Q: What is the target, and where does the binder sit?

A: It is a DUF2200 domain-containing protein, possibly just one domain of it. The binder, a nanobody, sits on a site made of several helices and a nearby loop. All structures and binding outcomes here are computational estimates, and none has been measured.

Q: These are the sequences, each numbered sequentially rather than by an antibody scheme.

Target: MDKGKIYNMDFKKIYPLLVSKAEKKGRSMNEVDQVINWLTGYSAGEIKKAAASSMTYGDFFRNAPRPNPDRYMIKGTVCGVRVEDIEEPLMREIRYLDKLVDELAKGKPMEKILRTPQQRERLAEGREKISDGQKGL

Starting nanobody: QVQLVETGGGLVQAGGSLRLSCATSGFDFRIAVGGWYRQAPGKERELVASIDPYGLPIYADSVKGRFTISRDNAKNTISLEMNSLKPDDTAVYYCNIRETDDPPDANWGQGTQVTVSS

Here is the predicted structure of the unmutated complex.
């Protein structure tokens, strides 16, 4: 099948499928919107406008307001492909979203889905530590 | 309640063609990833082809250009058109369908035998 066919599909037909995949497993439309916002920078209102328009799925990603630079931390398989191995930029963005929605459907906690180096930053903020090493010397 | 029924296997001479069909029920077909797998005697089950909810296929290298996977969302079916068959294609062919990207380990049909004579 021609990959250009997926780029020309209407976002208004795809977005309900993403929401349905999540909702069937007890997640919410709001969580899907948070995943899309994290990945693309679209607000919930902008997502709603895009889903009410004739915007194509390809243009949805081409016009993303603020693609998240941390999205390159997304790794693993979805729909039989490893997302980190995808070379074509637009297909890679589509598969990133597929991977994140799949993680929602599998019950993964949102803080693990929305990749961030925040844990390293929190440790670097000077949290006091208590050393057990002096006790054993 | 997920049900998978494979049909269309048989005996065919090398160079021939077969079309396998998988009738499915018990899940939301629109969001599902479908696939055909095969297992020859004494070998592990291997992926032959898969097709995602968008209709994008993936093929094993050994079948590229000879096999075509398709889906019909109106009939909840996944099909595999096999052309230019070789004796090495002899196997039991299994359909699998899943709603998440979990490993395909639980929802298998009985399979359909494909035998390619030389």
């Amino acid at each position: 099948m021609d990959k250009g066919k997926i780029y020309n599909m209407d976002f208004k037909k795809i977005y309900p499928l993403l929401v349905s995949k999540a909702e069937k497993k007890g997640r919410s439309m709001n969580e899907v919107d948070q995943v899309i916002n994290w990945l693309t920078g679209y607000s919930a209102g902008e997502i709603k406008k895009a889903a009410a328009s004739s915007m194509t799925y390809g243009d949805f990603f081409r016009n993303a307001p603020r693609p998240n630079p941390d999205r390159y931390m997304i790794k693993g398989t979805v729909c039989g492909v490893r997302v980190e191995d995808i070379e074509e930029p637009l297909m890679r963005e589509i598969r990133y979203l597929d991977k994140l929605v799949d993680e929602l459907a599998k019950g993964k906690p949102m803080e693990k889905i929305l990749r961030t180096p925040q844990q390293r930053e929190r440790l670097a903020e000077g949290r006091e530590k208590i050393s057990d090493g002096q006790k054993g010397l | 309640q997920v049900q998978l029924v494979e049909t269309g296997g048989g005996l065919v001479q090398a160079g021939g063609s077969l079309r396998l069909s998988c009738a499915t029920s018990g899940f939301d077909f629109r969001i599902a990833v479908g696939g055909w797998y095969r297992q020859a005697p004494g070998k592990e089950r291997e992926l032959v082809a898969s097709i995602d909810p968008y209709g994008l296929p993936i093929y094993a290298d050994s079948v590229k250009g000879r096999f075509t996977i398709s889906r019909d969302n109106a009939k909840n079916t996944i099909s595999l058109e096999m052309n230019s068959l070789k004796p090495d294609d002899t196997a039991v062919y299994y359909c699998n369908i899943r709603e998440t990207d979990d490993p395909p380990d639980a929802n298998w049909g009985q399979g359909t035998q494909v035998t390619v004579s030389s």

Mutations are always in the nanobody, and each round is compared with the reference, the best design so far. What does Ile31Leu + Gly55Pro + Thr100Phe + Asp101Thr do to the starting design?

A: Ile31 rests on target Lys21, Gly55 grazes target Met1, and Thr100 lies against target Lys106. Asp101 hydrogen-bonds to target Val78, Asp102 and Lys106. The variant ranks far lower, with no reliable pose. Lost hydrogen bonds or a proline-strained CDR2 could be responsible, but the mutations cannot be separated.

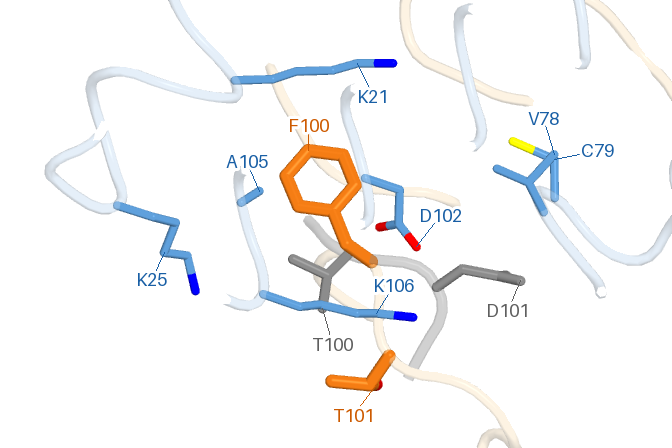
Asp101Thr and Thr100Phe near target Val78, Asp102 and Lys106, with old side chains gray, new ones orange and target residues blue. The close-ups each come from a single predicted structure, whose polar contacts are dashed; some don't hold up in repeat predictions, and the text doesn't count them.

Q: What about Pro53Leu + Pro103Glu?

A: Neither proline has a lasting target contact. The pair is superior by the score and becomes the reference. Leu53 reaches target Leu17, and the nanobody's Tyr54 gains a hydrogen bond to target Tyr57, while Glu103 stays off the interface. The added hydrophobic contact may help, though neither mutation is tested alone.

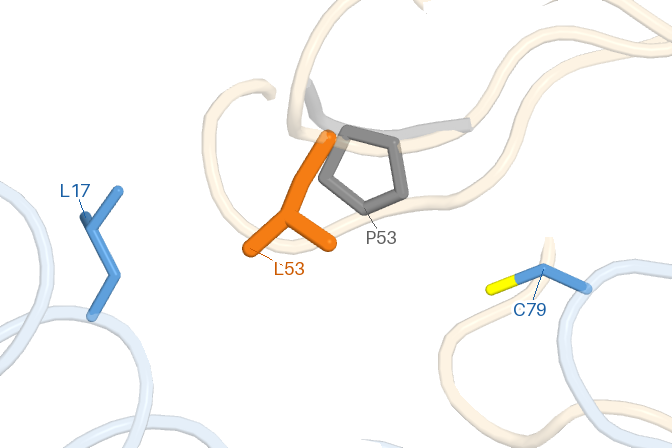
Pro53Leu with target Leu17 and Cys79.

Q: And Asp105Glu?

A: Asp105, in CDR3, makes no steady contact with the target. The ranking is essentially unchanged, so the reference stays. Glu105 also finds no partner, and it keeps the same charge.

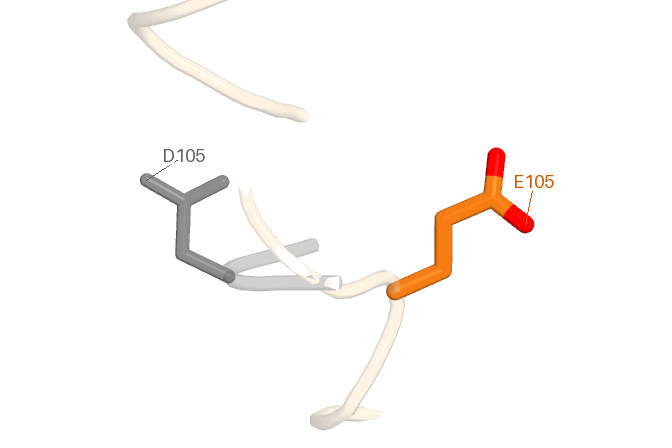
Asp105Glu, with the old binder laid onto the new pose and no target residue close enough to draw.

Q: How does Asp52Asn + Leu56Asn + Asp101Asn + Asp105Asn fare?

A: Asp52 forms a salt bridge with target Arg95, and Leu56 sits on target Ile6 and Met91. Asp101 hydrogen-bonds to the backbone of target Cys79, Gly80 and Asp102, while Asp105 is free. By the model, this variant is far less likely to bind, and it is dropped. No dependable pose emerges. Removing a salt bridge and putting a polar amide on a hydrophobic patch are both plausible costs.

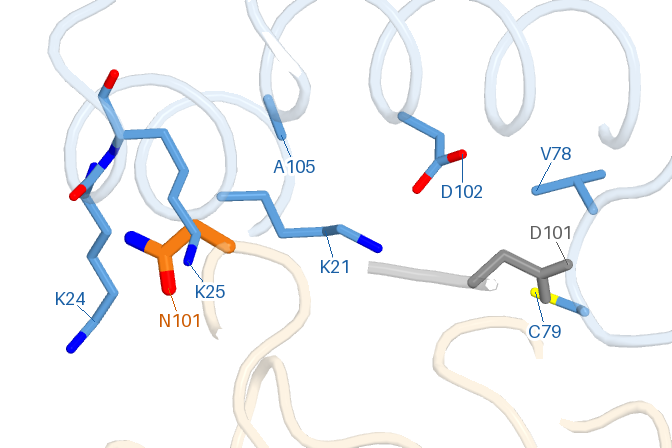
Asp101Asn laid onto the earlier design's pose, near target Val78, Cys79 and Asp102.

Q: What happens with Leu53Tyr?

A: Leu53, in CDR2, leans on target Leu17. The tyrosine variant is expected to be a stronger binder and is carried forward. Tyr53 lies against target Cys79 and hydrogen-bonds to target Asp98. Its ring probably preserves nonpolar contact while its hydroxyl reaches an acid that leucine cannot bond with.

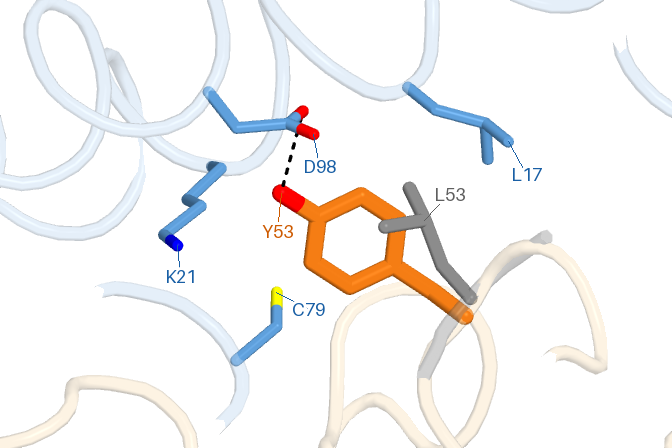
Leu53Tyr among target Leu17, Lys21, Cys79 and Asp98.

Q: What does Arg98Lys do?

A: The nanobody's Arg98 only brushes target Gly80. The score treats the two designs as about equal, and the reference keeps arginine. Lys98 has no steady contact, so that light touch seems to matter little.

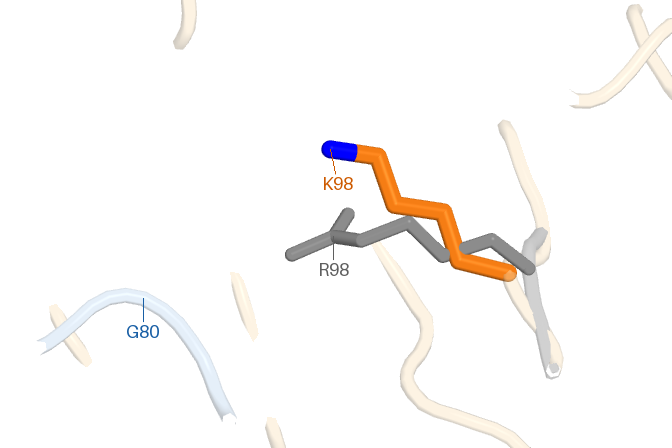
Arg98Lys beside target Gly80.

Q: And Ile31Trp, in CDR1?

A: Ile31 rests against target Lys21. The variant ranks lower and is set aside. Trp31 actually touches more, spreading over target Leu17, Ser20, Lys21 and Lys24 and hydrogen-bonding to Ser20. These contacts do not explain the decline, though the bulky ring may fit awkwardly.

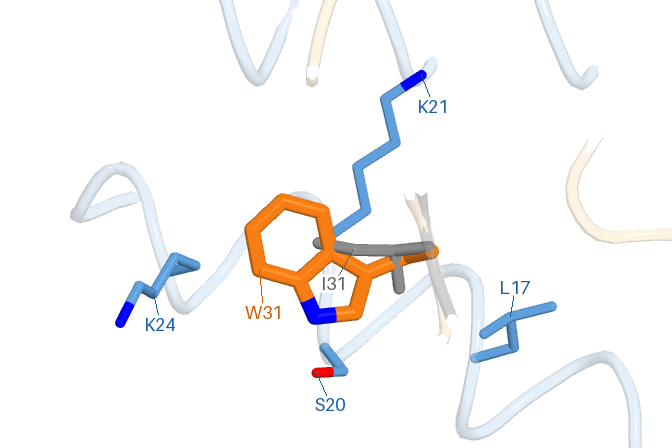
Ile31Trp with target Leu17, Ser20, Lys21 and Lys24.

Q: What about Tyr53Asn + Asp102Glu?

A: Tyr53 contacts target Cys79 and Asp98, and the nanobody's Asp102 forms a salt bridge with target Lys106. The pair is far inferior by the score, leaving the reference in place. Asn53 merely grazes target Lys21, and Glu102 scarcely reaches Lys106. The nanobody's Tyr54 and Thr100 also lose contacts. Two attachment points loosen together, so either could account for the fall.

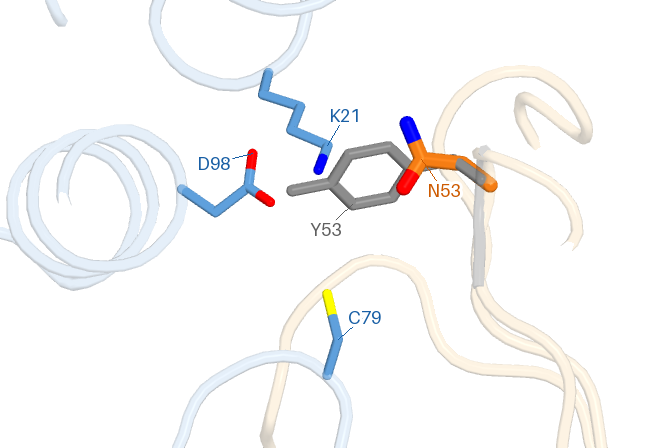
Tyr53Asn near target Lys21, Cys79 and Asp98.

Q: How does Asp105Thr fare?

A: Asp105 has no regular partner on the target. By the model, the variant is more likely to bind, and it becomes the reference. Thr105 has no partner either, so contacts offer no explanation. An indirect effect on the shape or charge of CDR3 is possible.

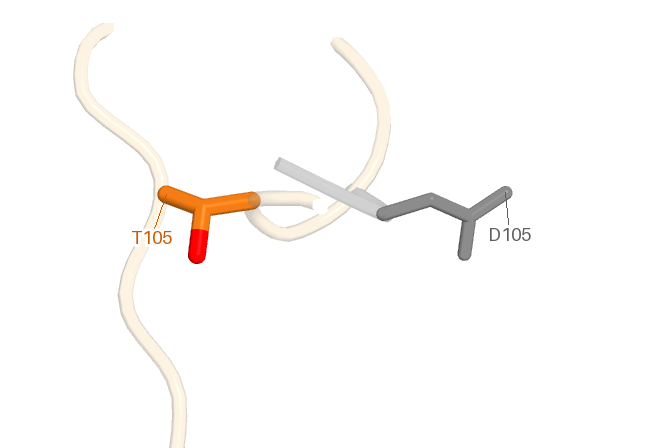
Asp105Thr, with no target residue near enough to draw.

Q: What follows from Asp28Asn + Arg30Leu + Tyr54Asn + Asp102Asn?

A: The nanobody's Asp28 and Asp102 form salt bridges with target Lys24 and Lys106, respectively. Arg30 contacts target Leu17 and Ser20. Tyr54 nestles among target Ile6, Ile14 and Ile94 and hydrogen-bonds to target Tyr57 and Asp98. Much weaker binding is expected, so the variant is discarded. It has no trustworthy pose. Losing the well-enclosed ring is a likely cost, but two salt bridges go with it.

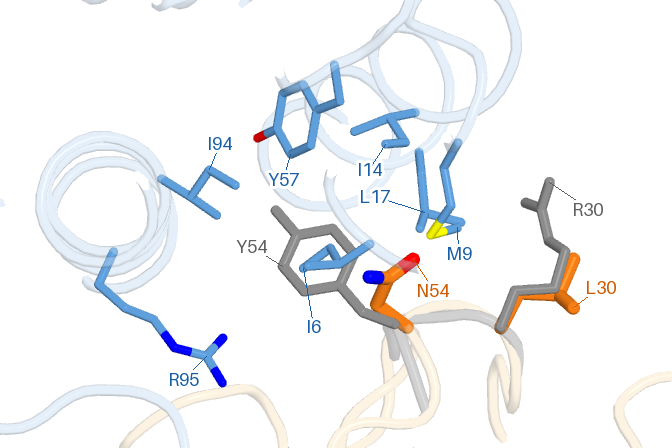
Tyr54Asn and Arg30Leu laid onto the earlier design's pose, near target Ile6, Ile14, Leu17, Tyr57 and Ile94.

Q: And Asp28Thr + Gly34Val + Arg98Lys + Glu99Tyr?

A: Asp28 and Glu99 form salt bridges with target Lys24 and Lys25, respectively. Gly34 has no steady contact, and Arg98 skims target Cys79 and Gly80. This combination ranks higher, and all four mutations enter the reference. Thr28 hydrogen-bonds to target Lys24, and Tyr99 lies against the same lysine. The backbones of Tyr99 and Ile31 now hydrogen-bond to target Lys21, while Val34 and Lys98 stay out of contact. A closer fit along this helix may outweigh the lost salt bridges, though no single mutation can be credited.

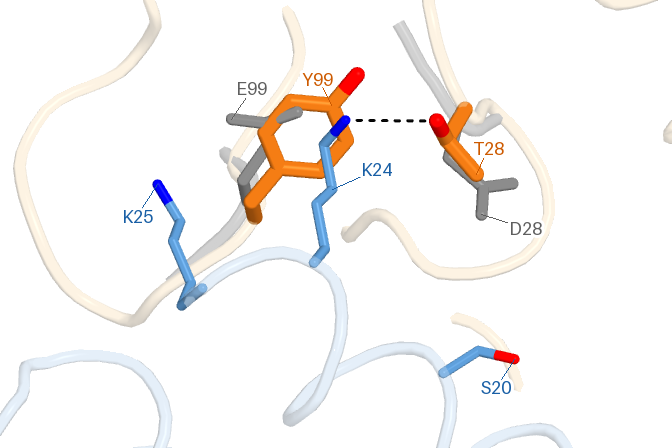
Glu99Tyr and Asp28Thr with target Ser20, Lys24 and Lys25.

Q: What does Tyr99Asn do?

A: Tyr99 lies on target Lys24, and its backbone bonds to target Lys21. The variant is expected to be a weaker binder, so tyrosine stays. Asn99 holds no steady contact, and the nanobody's Ile31 loses its bond to Lys21 too. The ring probably steadies this region by covering the nonpolar stem of Lys24, which a short amide cannot do.

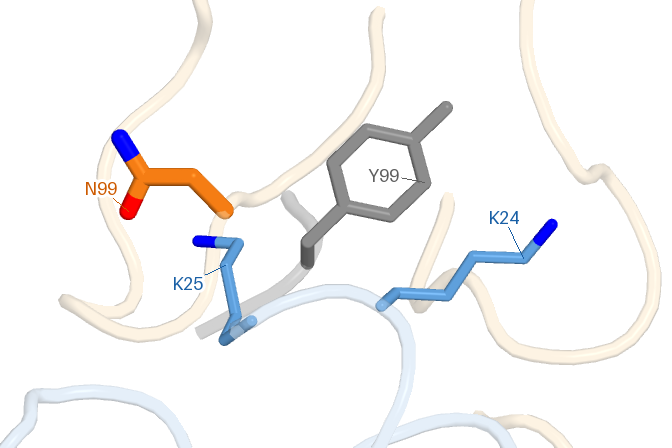
Tyr99Asn near target Lys24 and Lys25.

Q: What about Leu56Tyr?

A: Leu56, in CDR2, touches target Ile6 and Met91. The variant ranks about level with the reference, which is retained. Tyr56 keeps Ile6 and exchanges Met91 for target Lys3, apparently an even trade.

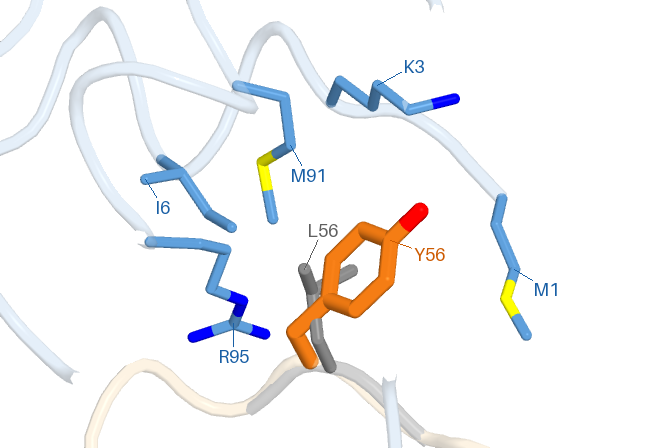
Leu56Tyr with target Lys3, Ile6 and Met91.

Q: And Arg30Tyr?

A: In this reference, Arg30 makes only glancing contact with target Leu17. By the model, binding is about as likely as before, and arginine remains. Tyr30 settles against Leu17 and hydrogen-bonds to target Ser20, yet these additions bring no clear benefit.

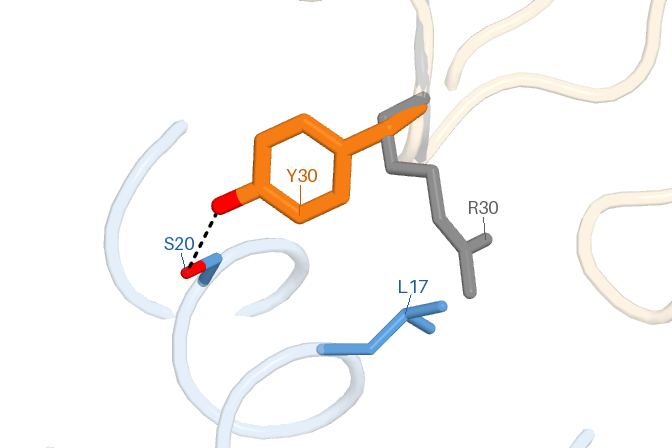
Arg30Tyr beside target Leu17 and Ser20.

Q: How does Tyr53His + Asp101Gly fare?

A: Tyr53 now touches target Leu17, Lys21, Cys79 and Asp98, hydrogen-bonding to the last. Asp101 contacts target Thr77, and its backbone bonds to target Asp102 despite their like charges. The pair ranks far lower and is not kept. His53 touches and bonds to Lys21 alone, Gly101 retains only the backbone bond, and Ile31 and Tyr99 lose their bonds to Lys21. Histidine may be too short to span the site, and glycine may loosen CDR3.

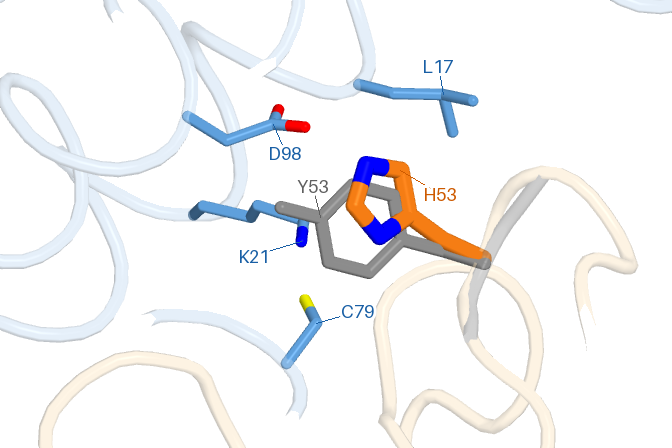
Tyr53His among target Leu17, Lys21, Cys79 and Asp98.

Q: What happens with Ile58Thr + Asp102Leu?

A: Ile58 rests on target Gly80, and the nanobody's Asp102 pairs with target Lys106. This variant is far inferior by the score and is dropped. The model cannot place it with confidence. Leucine cannot form the salt bridge and threonine offers the target loop less nonpolar surface, so both may contribute.

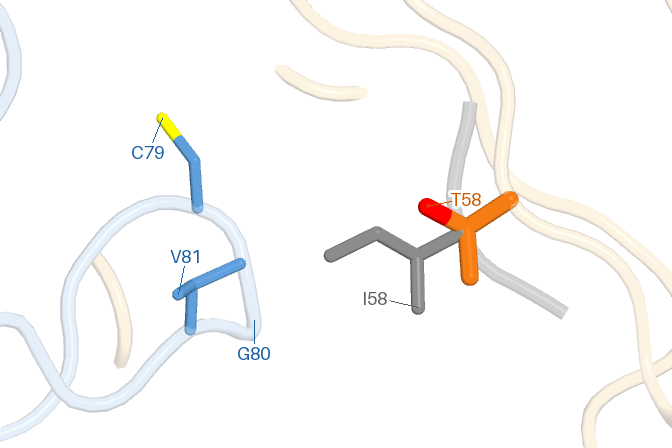
Ile58Thr near target Cys79, Gly80 and Val81.

Q: What about Thr28Asp + Val34Gly + Tyr53Pro + Lys98Arg?

A: These restore four starting residues. Thr28 bonds to target Lys24, Tyr53 spans target Leu17, Lys21, Cys79 and Asp98, and Val34 and Lys98 have no steady contacts. The model finds binding far less likely, so the reference stands. Pro53 and Gly34 hold no contacts, while Asp28 and Arg98 only brush the target. The nanobody's Tyr54 also loses its bond to target Tyr57. Removing Tyr53 is a plausible cause, but it is not isolated.

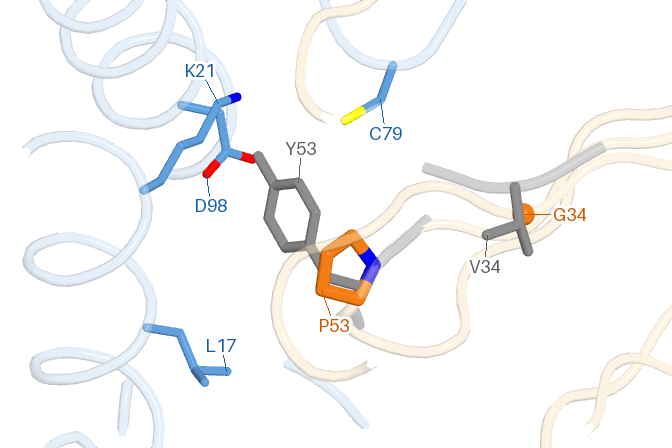
Tyr53Pro and Val34Gly, with target Leu17, Lys21, Cys79 and Asp98.

Q: And Tyr54Trp?

A: Tyr54 fits among target Ile6, Met9, Ile14 and Ile94, hydrogen-bonding to target Tyr57 and Asp98. The variant ranks lower, and tyrosine is retained. Trp54 keeps Ile6, Ile14 and the Asp98 bond and adds target Leu17 and Leu18, but loses Met9, Tyr57 and Ile94. The pocket seems to suit tyrosine's shape and its hydroxyl, which can both donate and accept hydrogen bonds.

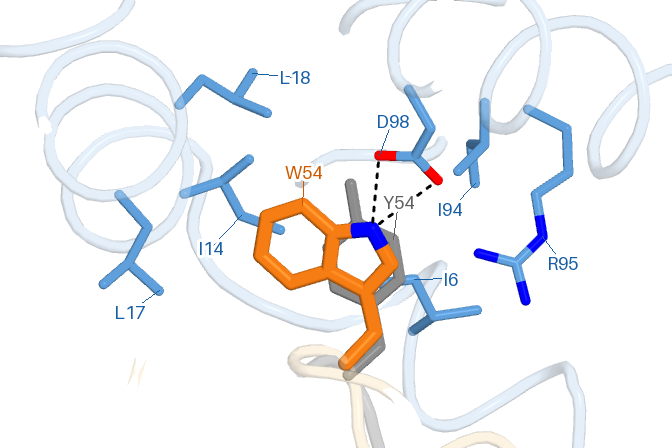
Tyr54Trp with target Ile6, Ile14, Leu17, Leu18, Ile94 and Asp98.

Q: Which design comes out best overall?

A: The one carrying Asp28Thr + Gly34Val + Pro53Tyr + Arg98Lys + Glu99Tyr + Pro103Glu + Asp105Thr. It ranks far higher than the start, and its predicted interface is confident.

Final nanobody: QVQLVETGGGLVQAGGSLRLSCATSGFTFRIAVVGWYRQAPGKERELVASIDYYGLPIYADSVKGRFTISRDNAKNTISLEMNSLKPDDTAVYYCNIKYTDDEPTANWGQGTQVTVSS

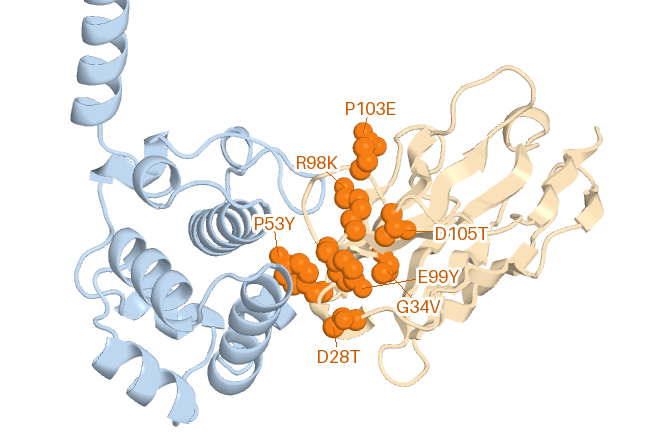
The whole final complex, with the target pale blue, the nanobody pale orange and side chains that differ from the start as orange spheres.

Q: What does this target want from a binder?

A: The predictions favor two tyrosines in CDR2, both hydrogen-bonded to target Asp98. Tyr54 fills the hydrophobic pocket and also bonds to target Tyr57, while Tyr53 reaches from target Leu17 and Lys21 to Cys79. Beside them, position 56 accepts leucine or tyrosine against target Ile6.

Along the helix bearing target Lys21 and Lys24, they favor close packing and hydrogen bonds from the nanobody's Thr28, Ile31 and Tyr99. Off the interface, threonine is preferred to an acid at nanobody position 105.

The favored design also keeps the nanobody's Asp52 and Asp102, paired with target Arg95 and Lys106, and its Asp101 beside the target loop. Every variant altering these ranks far lower, though always with other mutations present, so their individual importance is uncertain.

The predictions argue against tryptophan at nanobody positions 31 and 54, asparagine at 99 and, less certainly, small residues at 53. Extra bulk or extra contacts alone do not make a design rank higher.